# Substitutions in a nanobody designed against an ApaG domain protein

The target was an ApaG domain-containing protein from Verrucomicrobiota. The site addressed by the binder, a nanobody (VHH), comprised several β-strands and neighbouring loops, one of them rich in proline.

Target sequence: MQSSPSEELSGLVVRLDDLRYQYGGPNVPPETPHVFIYFLTIENKSDRAVKLLGRKWIIQNVNGETQVVEGDKIVGEEPALQPGERFSYNSFHIGSCDAQAWGSFHGRDEFGDKIHCLIPRFELNIPNNK

Starting nanobody sequence: QVQLVESGGALVQPGGSLRLSCAASGRISRFGLMRWYRQAPGKEREWVAYIIINDNKILYEDSVKGRFTISRDDARNTVYLQMNSLKPEDTAVYYCAAMVLKGYGIDFYWGQGTQVTVSS

A model of the two together, with the target as the first chain:
Amino acid sequence: MQSSPSEELSGLVVRLDDLRYQYGGPNVPPETPHVFIYFLTIENKSDRAVKLLGRKWIIQNVNGETQVVEGDKIVGEEPALQPGERFSYNSFHIGSCDAQAWGSFHGRDEFGDKIHCLIPRFELNIPNNK
Amino acid sequence: QVQLVESGGALVQPGGSLRLSCAASGRISRFGLMRWYRQAPGKEREWVAYIIINDNKILYEDSVKGRFTISRDDARNTVYLQMNSLKPEDTAVYYCAAMVLKGYGIDFYWGQGTQVTVSS
Repeated sequence: MQSSPSEELSGLVVRLDDLRYQYGGPNVPPETPHVFIYFLTIENKSDRAVKLLGRKWIIQNVNGETQVVEGDKIVGEEPALQPGERFSYNSFHIGSCDAQAWGSFHGRDEFGDKIHCLIPRFELNIPNNK
Repeated sequence: QVQLVESGGALVQPGGSLRLSCAASGRISRFGLMRWYRQAPGKEREWVAYIIINDNKILYEDSVKGRFTISRDDARNTVYLQMNSLKPEDTAVYYCAAMVLKGYGIDFYWGQGTQVTVSS
């Protein structure tokens, strides 16, 4: 029996609300001193209730190195979103250089079907990095 | 406001083992990073281990690699430091710390510390 693939749910959307930078200094590992703080909103503009169960992040450094982070839950939560509801949060990436980030959130709709939504690509740029 | 409470520090013989615990008042899955530092009398603070929460990446300072292990228990909101093959130069107050997002910046919280003494 073939497993059912996840389907992108039309109307389940992600937006980057804000992105901040802070040099981490001695508070972060010395090889990765840059802290990028991102603010996201996941909004259910579909006609189905959904429960988000996990995420996949792809970080591509300007040096070509790629990091993939997958995990259950979103900031420790499994947001359940009725049509019209939203979940907003902030989190961060600790890095060594300029990078790009994108990914997806995944879960299930009210019928038990696997669904996902895409995190739009955004840049993680160190201010005044020349 | 995050509170961190370390425990498990003791007097041990060289070659011995200890496990330190750091209990957090908040959900550690919401933190950015947790770490262990140590400070011996008259010396600067030095990092020991980091755990980056969102990707579970673990880093050790070279002098403790292979001897110390950091781990987390999200259900108990606790981070551990297992210390094996202890040496007199490991004698220090050990602090747990967390990096937490606050608005568009970061804040850092430390516990009170727990004393580890490695002596004959």

All structures and changes in binding were computed predictions, and none was checked by experiment. Residues are numbered sequentially along each chain, not by an antibody scheme, and belong to the nanobody unless assigned to the target.

In the starting model, CDR3 lay across the strands bearing target Q22, V35, I37, N90 and F92, while parts of CDR1 and CDR2 met the target loop from P26 to P29. Each variant was made from, and compared with, the best design up to that point, termed the parent.

## 1. G32→N

G32, in CDR1, made only glancing contact with target F92. Its replacement by asparagine was predicted to be deleterious, and the variant could not be placed reliably on the target. The position may have lacked room for the side chain, or required a backbone conformation that glycine adopts more easily.

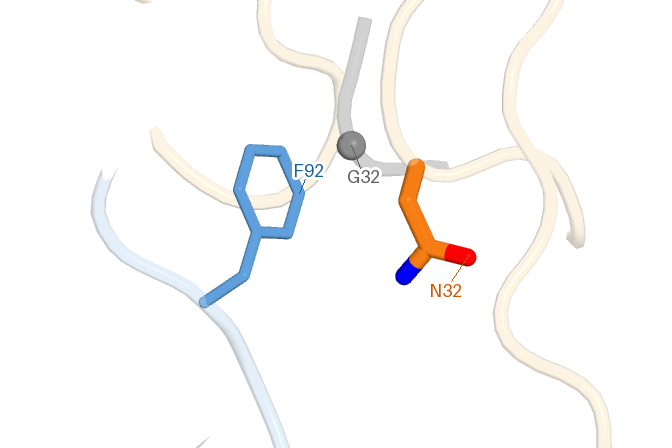
G32→N beside target F92, with the old side chain in gray, the new one in orange and the target in blue. The close-ups each come from a single predicted structure, whose polar contacts are dashed; the description keeps to bonds found in a majority of the models.

## 2. I106→H

Histidine was substituted for I106 of CDR3, which rested against target Q22, V35 and I37 and hydrogen-bonded through its backbone to that glutamine. The variant scored far below the parent. No dependable complex was obtained, but a broad, polar ring was probably a poor fit against the target's two aliphatic side chains.

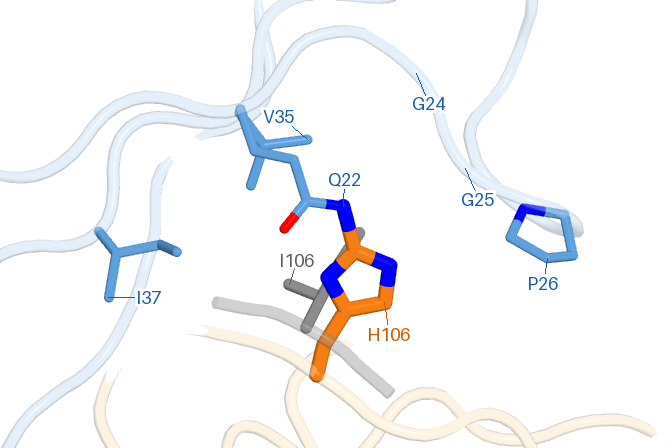
I106→H with target Q22, V35, I37 and the G24 to P26 segment.

## 3. R30→N

In CDR1, R30 lay against target V75. Exchanging it for asparagine was predicted to be neutral. N30 held no persistent contact, while M99 gained packing against target V35. The arginine's contact therefore appeared to contribute little in this parent, or its loss was offset.

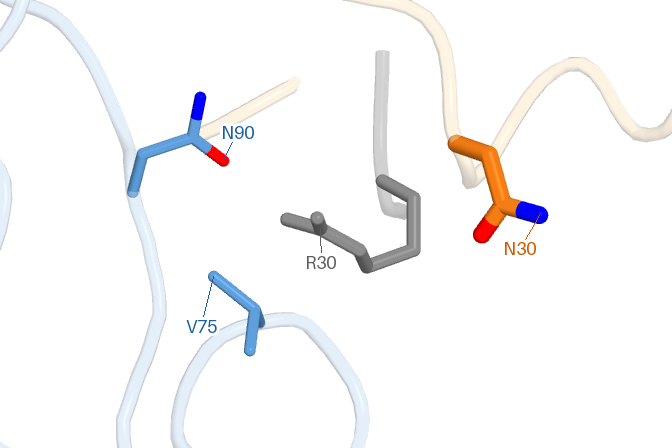
R30→N with target V75 and N90.

## 4. Y104→L

Y104, a CDR3 residue in contact with target R20 and F39, was changed to leucine. This variant scored about level with the parent. Leucine reached the same partners, suggesting that a nonpolar side chain sufficed and that neither the ring nor the hydroxyl was required.

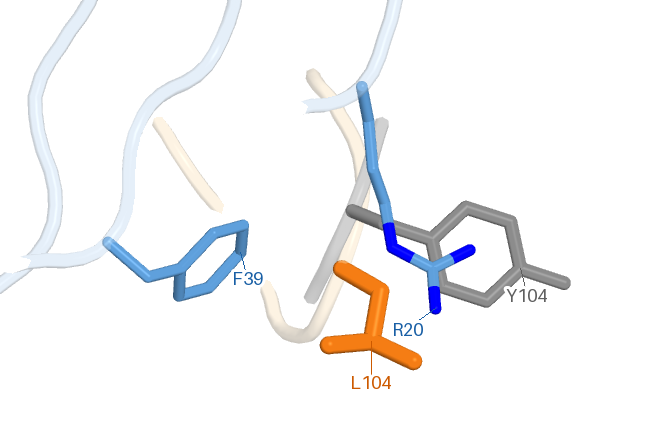
Y104→L beside target R20 and F39.

## 5. Y50→R

Y50 of CDR2 hydrogen-bonded to the backbone of target P26 and V28 and lay along target N27, V28 and P29. Arginine in its place was predicted to be strongly deleterious, and the binding orientation became uncertain. Although arginine can donate hydrogen bonds, its flexible, charged side chain probably could not reproduce the fit of a rigid phenol against this loop.

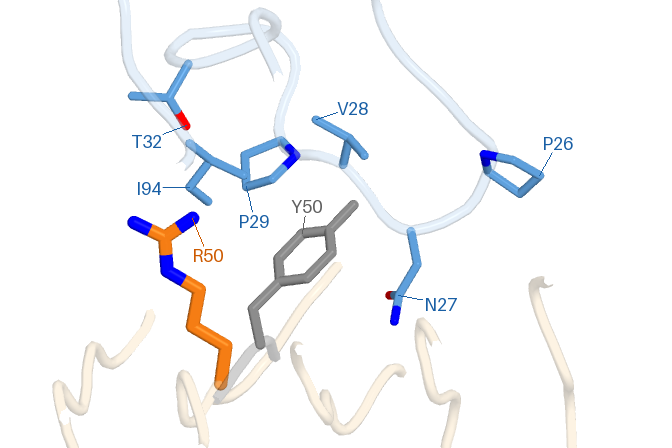
Y50→R with target P26 to P29, T32 and I94.

## 6. I52→V

The CDR2 residue I52, which only grazed target P29 and I94, was shortened to valine. The predicted effect was neutral. V52 remained in marginal contact with target I94, so the deleted methyl group had apparently added little.

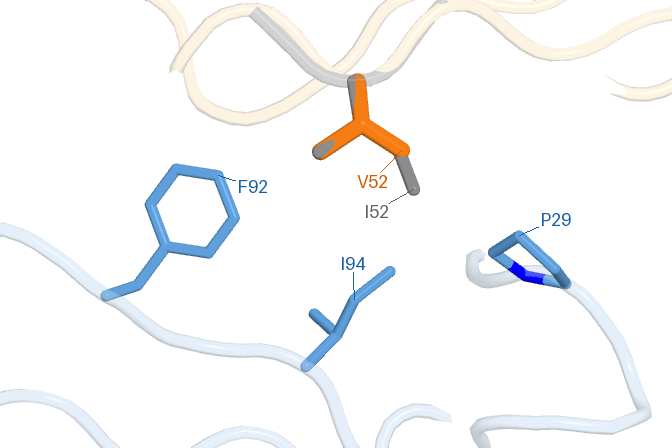
I52→V among target P29, F92 and I94.

## 7. I106→T

Threonine replaced I106, the CDR3 residue that contacted target V35, I37 and Q22 and formed a backbone hydrogen bond to the last. Variant and parent scored about equally. T106 kept the backbone bond and packing at target Q22, added a side-chain hydrogen bond to it, and touched target F92 instead of V35 and I37. Threonine shares the β-branched shape of isoleucine, which, together with the new bond, may have compensated for the lost aliphatic contacts.

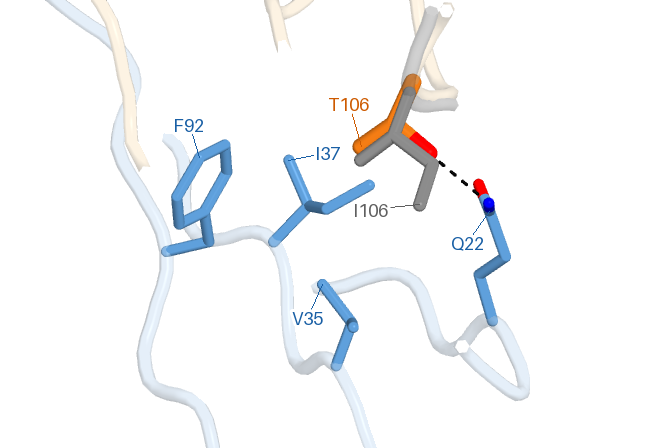
I106→T with target Q22, V35, I37 and F92.

## 8. I106→N

The same isoleucine, seated against target Q22, V35 and I37, was changed to asparagine. The substitution was predicted to be highly deleterious and gave no trustworthy model of the complex. Since threonine had been tolerated, polarity alone was an unlikely cause. Asparagine also lacks β-branching, so shape probably mattered.

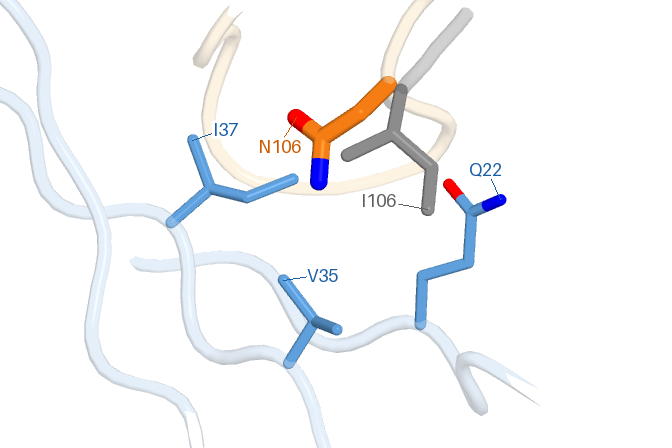
I106→N, laid onto the parent's pose, with target Q22, V35 and I37.

## 9. L33→D

L33 in CDR1 made a nonpolar contact with target V28. With aspartate at this position, the design scored far below the parent, and its contacts could not be assigned with confidence. A likely reason was the cost of stripping water from a carboxylate beside a hydrophobic surface.

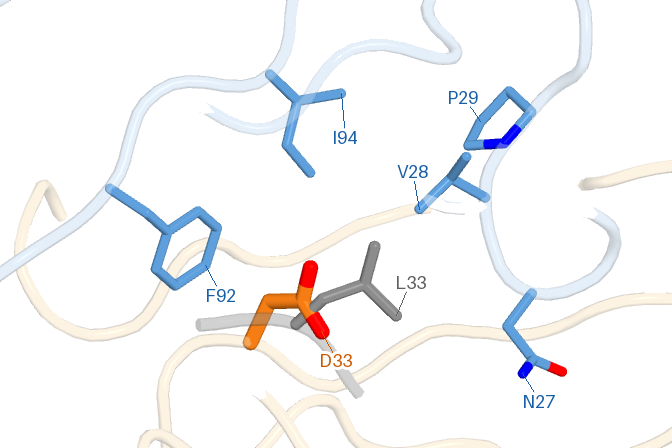
L33→D with target N27, V28, P29, F92 and I94.

## 10. K102→T

K102 of CDR3, which had no lasting contact with the target, was replaced by threonine. The variant scored above the parent and took its place. The backbone of T102 hydrogen-bonded to target N90, and Y104 exchanged its packing against target R20 for a backbone hydrogen bond to that residue. L101 lost contact with target N90. Threonine favors extended backbone conformations and may have helped align CDR3 with the target strands.

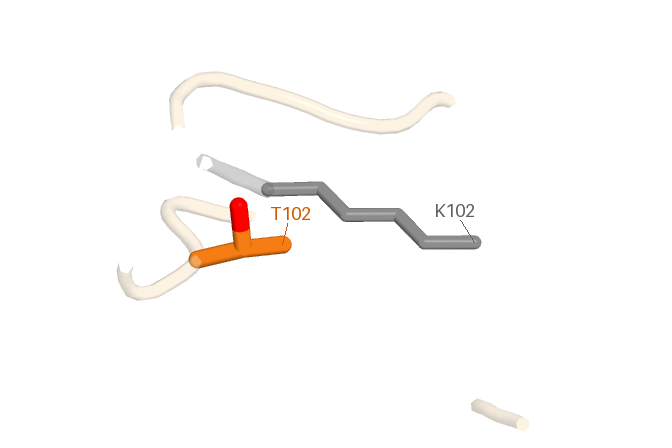
K102→T, with no target residue near enough to be drawn.

## 11. I52→V

In the parent carrying T102, I52 of CDR2 was packed against target P29, F92 and I94. Valine in this background was predicted to be neutral. It retained target F92 and I94 but no longer reached P29, a contact that therefore seemed dispensable. The parent kept its isoleucine.

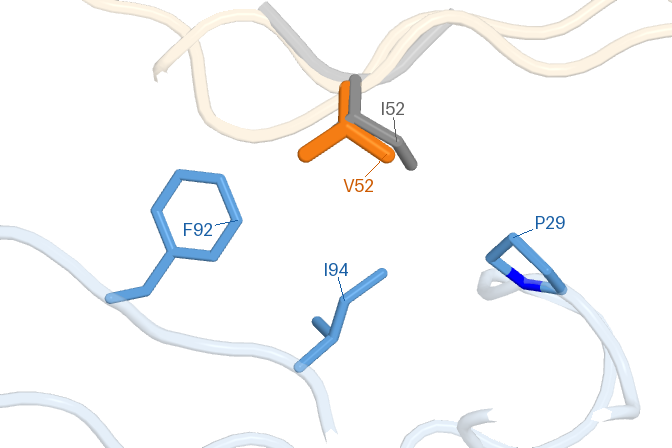
I52→V with target P29, F92 and I94.

## 12. I106→V

Valine was introduced at CDR3 position 106, where isoleucine still touched target Q22, V35 and I37 but, in this parent, lacked its backbone hydrogen bond. The substitution was predicted to be beneficial and was carried forward. V106 preserved the packing and restored the bond to target Q22. A smaller side chain that remained nonpolar and β-branched plausibly let the backbone settle closer to the target.

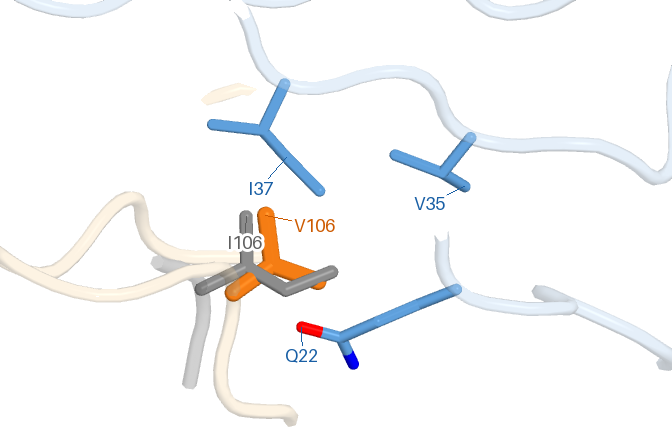
I106→V against target Q22, V35 and I37.

## 13. Y50→N

Asparagine replaced Y50, the CDR2 residue that covered target N27 to P29 and bonded to the backbone of target P26 and V28. The resulting design scored far below the parent. N50 merely brushed target P29, L33 lost target V28, and Y104 lost its backbone bond to target R20. R35 bonded to the backbone of target N27 instead of its side chain, and N54 gained a bond to target S91. Asparagine was probably too short to span the loop and, like arginine, offered no aromatic ring.

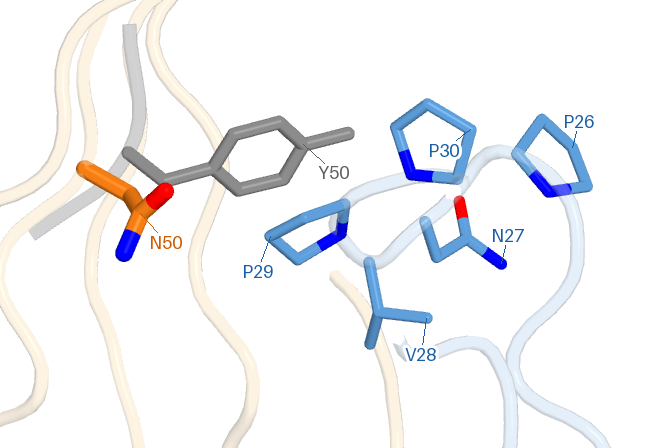
Y50→N beside the target segment from P26 to P30.

## 14. M99→I

M99 in CDR3 rested on target V35 and F92. The change to isoleucine was predicted to be severely deleterious, with no well-defined arrangement of the two proteins. As both residues are hydrophobic, the difference presumably lay in shape: methionine is long and flexible, whereas isoleucine holds its bulk near the backbone.

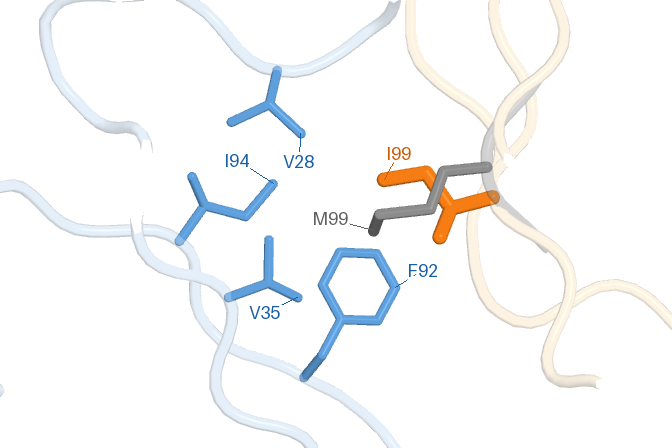
M99→I with target V28, V35, F92 and I94.

## 15. F31→I

F31, a CDR1 residue without a consistent target contact, was changed to isoleucine. This variant scored above the parent and succeeded it. I31 did not engage the target either, but R30 gained hydrogen bonds to the backbone and side chain of target N90, and L101 regained its packing there. The effect was probably indirect, perhaps a rearrangement of CDR1 that repositioned the adjacent arginine.

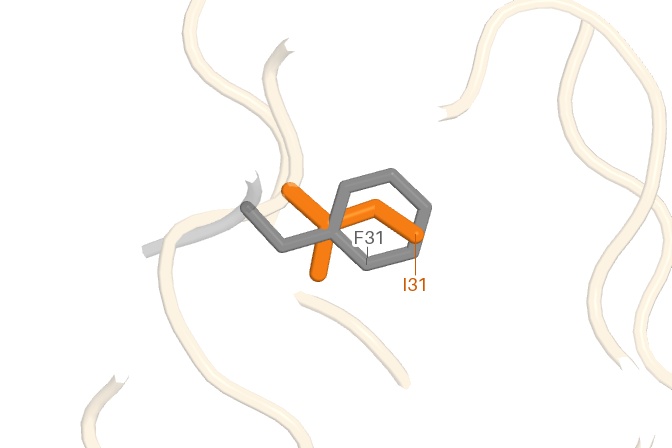
F31→I, with no target residue within drawing range.

## 16. G105→H

Histidine was placed at G105 of CDR3, which lay at the margin of contact with target Q22 and I37. The substitution was predicted to be neutral and was not retained. H105 touched the same residues just as lightly. The backbone bond to target N90 passed from T102 to G103, Y104 traded its backbone bond to target R20 for packing against target R20 and F39, and Y50 lost contact with target N27. These gains and losses may have roughly cancelled.

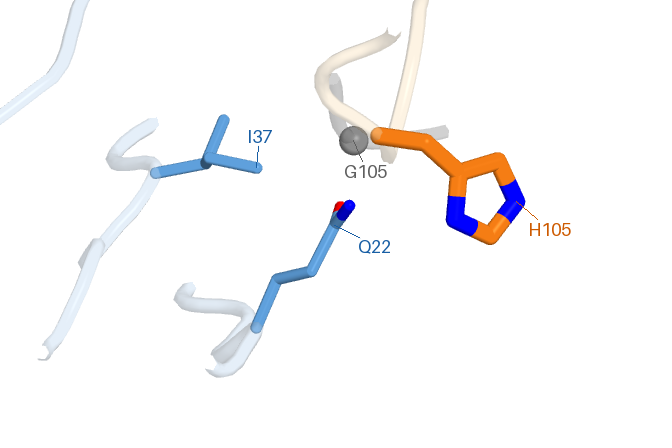
G105→H near target Q22 and I37.

## 17. V106→L

In the current parent, V106 of CDR3 contacted target Q22 and V35 and made a backbone hydrogen bond to the former. The leucine variant scored below the parent. L106 touched target V35 and I37 but lost both interactions with target Q22, and M99 lost contact with target V35. Leucine branches one carbon farther from the backbone and may have displaced the loop, consistent with a preference for β-branching over hydrophobicity alone.

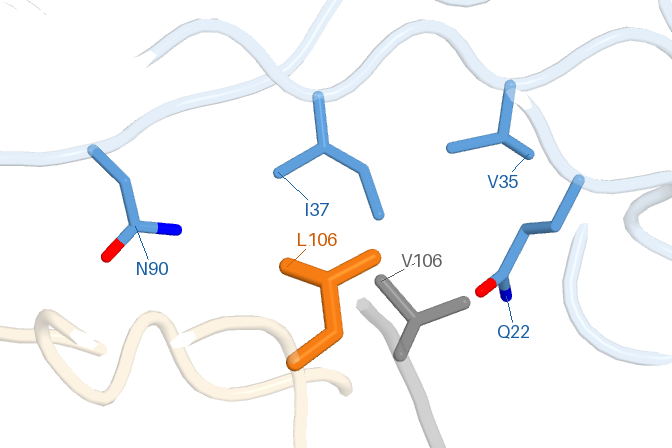
V106→L with target Q22, V35, I37 and N90.

## The highest-ranked design

The best design combined F31→I + K102→T + I106→V and scored far above the starting nanobody. Its interface was predicted with confidence.

Final nanobody sequence: QVQLVESGGALVQPGGSLRLSCAASGRISRIGLMRWYRQAPGKEREWVAYIIINDNKILYEDSVKGRFTISRDDARNTVYLQMNSLKPEDTAVYYCAAMVLTGYGVDFYWGQGTQVTVSS

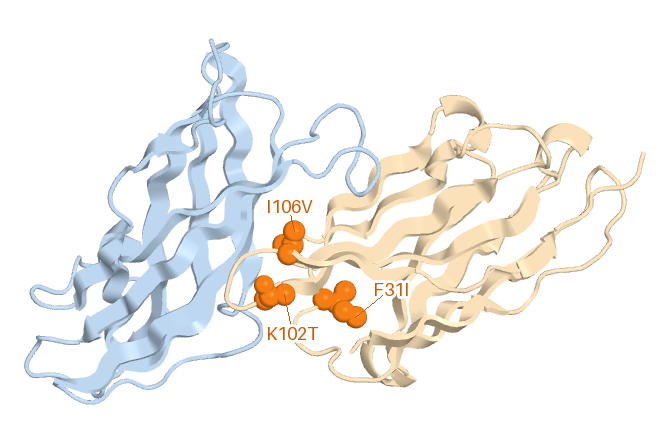
The whole final complex, with the target in pale blue, the nanobody in pale orange and the side chains that differ from the start as orange spheres.

## What the predictions favored at this site

One part of the modelled interface gripped the target's proline-rich loop, P26 to P30, through L33, R35, Y50, L59, F108 and the framework residue W47. The predictions favored tyrosine at position 50, where it combined ring packing with hydrogen bonds to the target backbone, and nonpolar leucine at position 33. The other residues of this group were not varied, so their importance was suggested by contacts alone.

The other part covered the target strands, with I52, M99, L101 and V106 lying on the largely hydrophobic surface around target V35 and F92. Flexible methionine was favored over isoleucine at position 99. Position 106 appeared to need a compact, β-branched side chain, with valine ranking highest and isoleucine and threonine tolerated. Backbone hydrogen bonds from T102, Y104 and V106 tied CDR3 to target N90, R20 and Q22, respectively. Threonine at 102 and isoleucine at 31 were also favored, probably for their influence on loop conformation, so side chains without target contacts deserved attention too.

Asparagine at 30, valine at 52, leucine at 104 and histidine at 105 made little predicted difference in the backgrounds tested. The predictions argued against aspartate at 33, arginine or asparagine at 50, isoleucine at 99 and histidine or asparagine at 106, and less strongly against asparagine at 32 or leucine in place of V106. Overall, they favored a binder with a tyrosine against the proline-rich loop, closely fitting nonpolar side chains over the strands, and a CDR3 backbone positioned to hydrogen-bond with the target.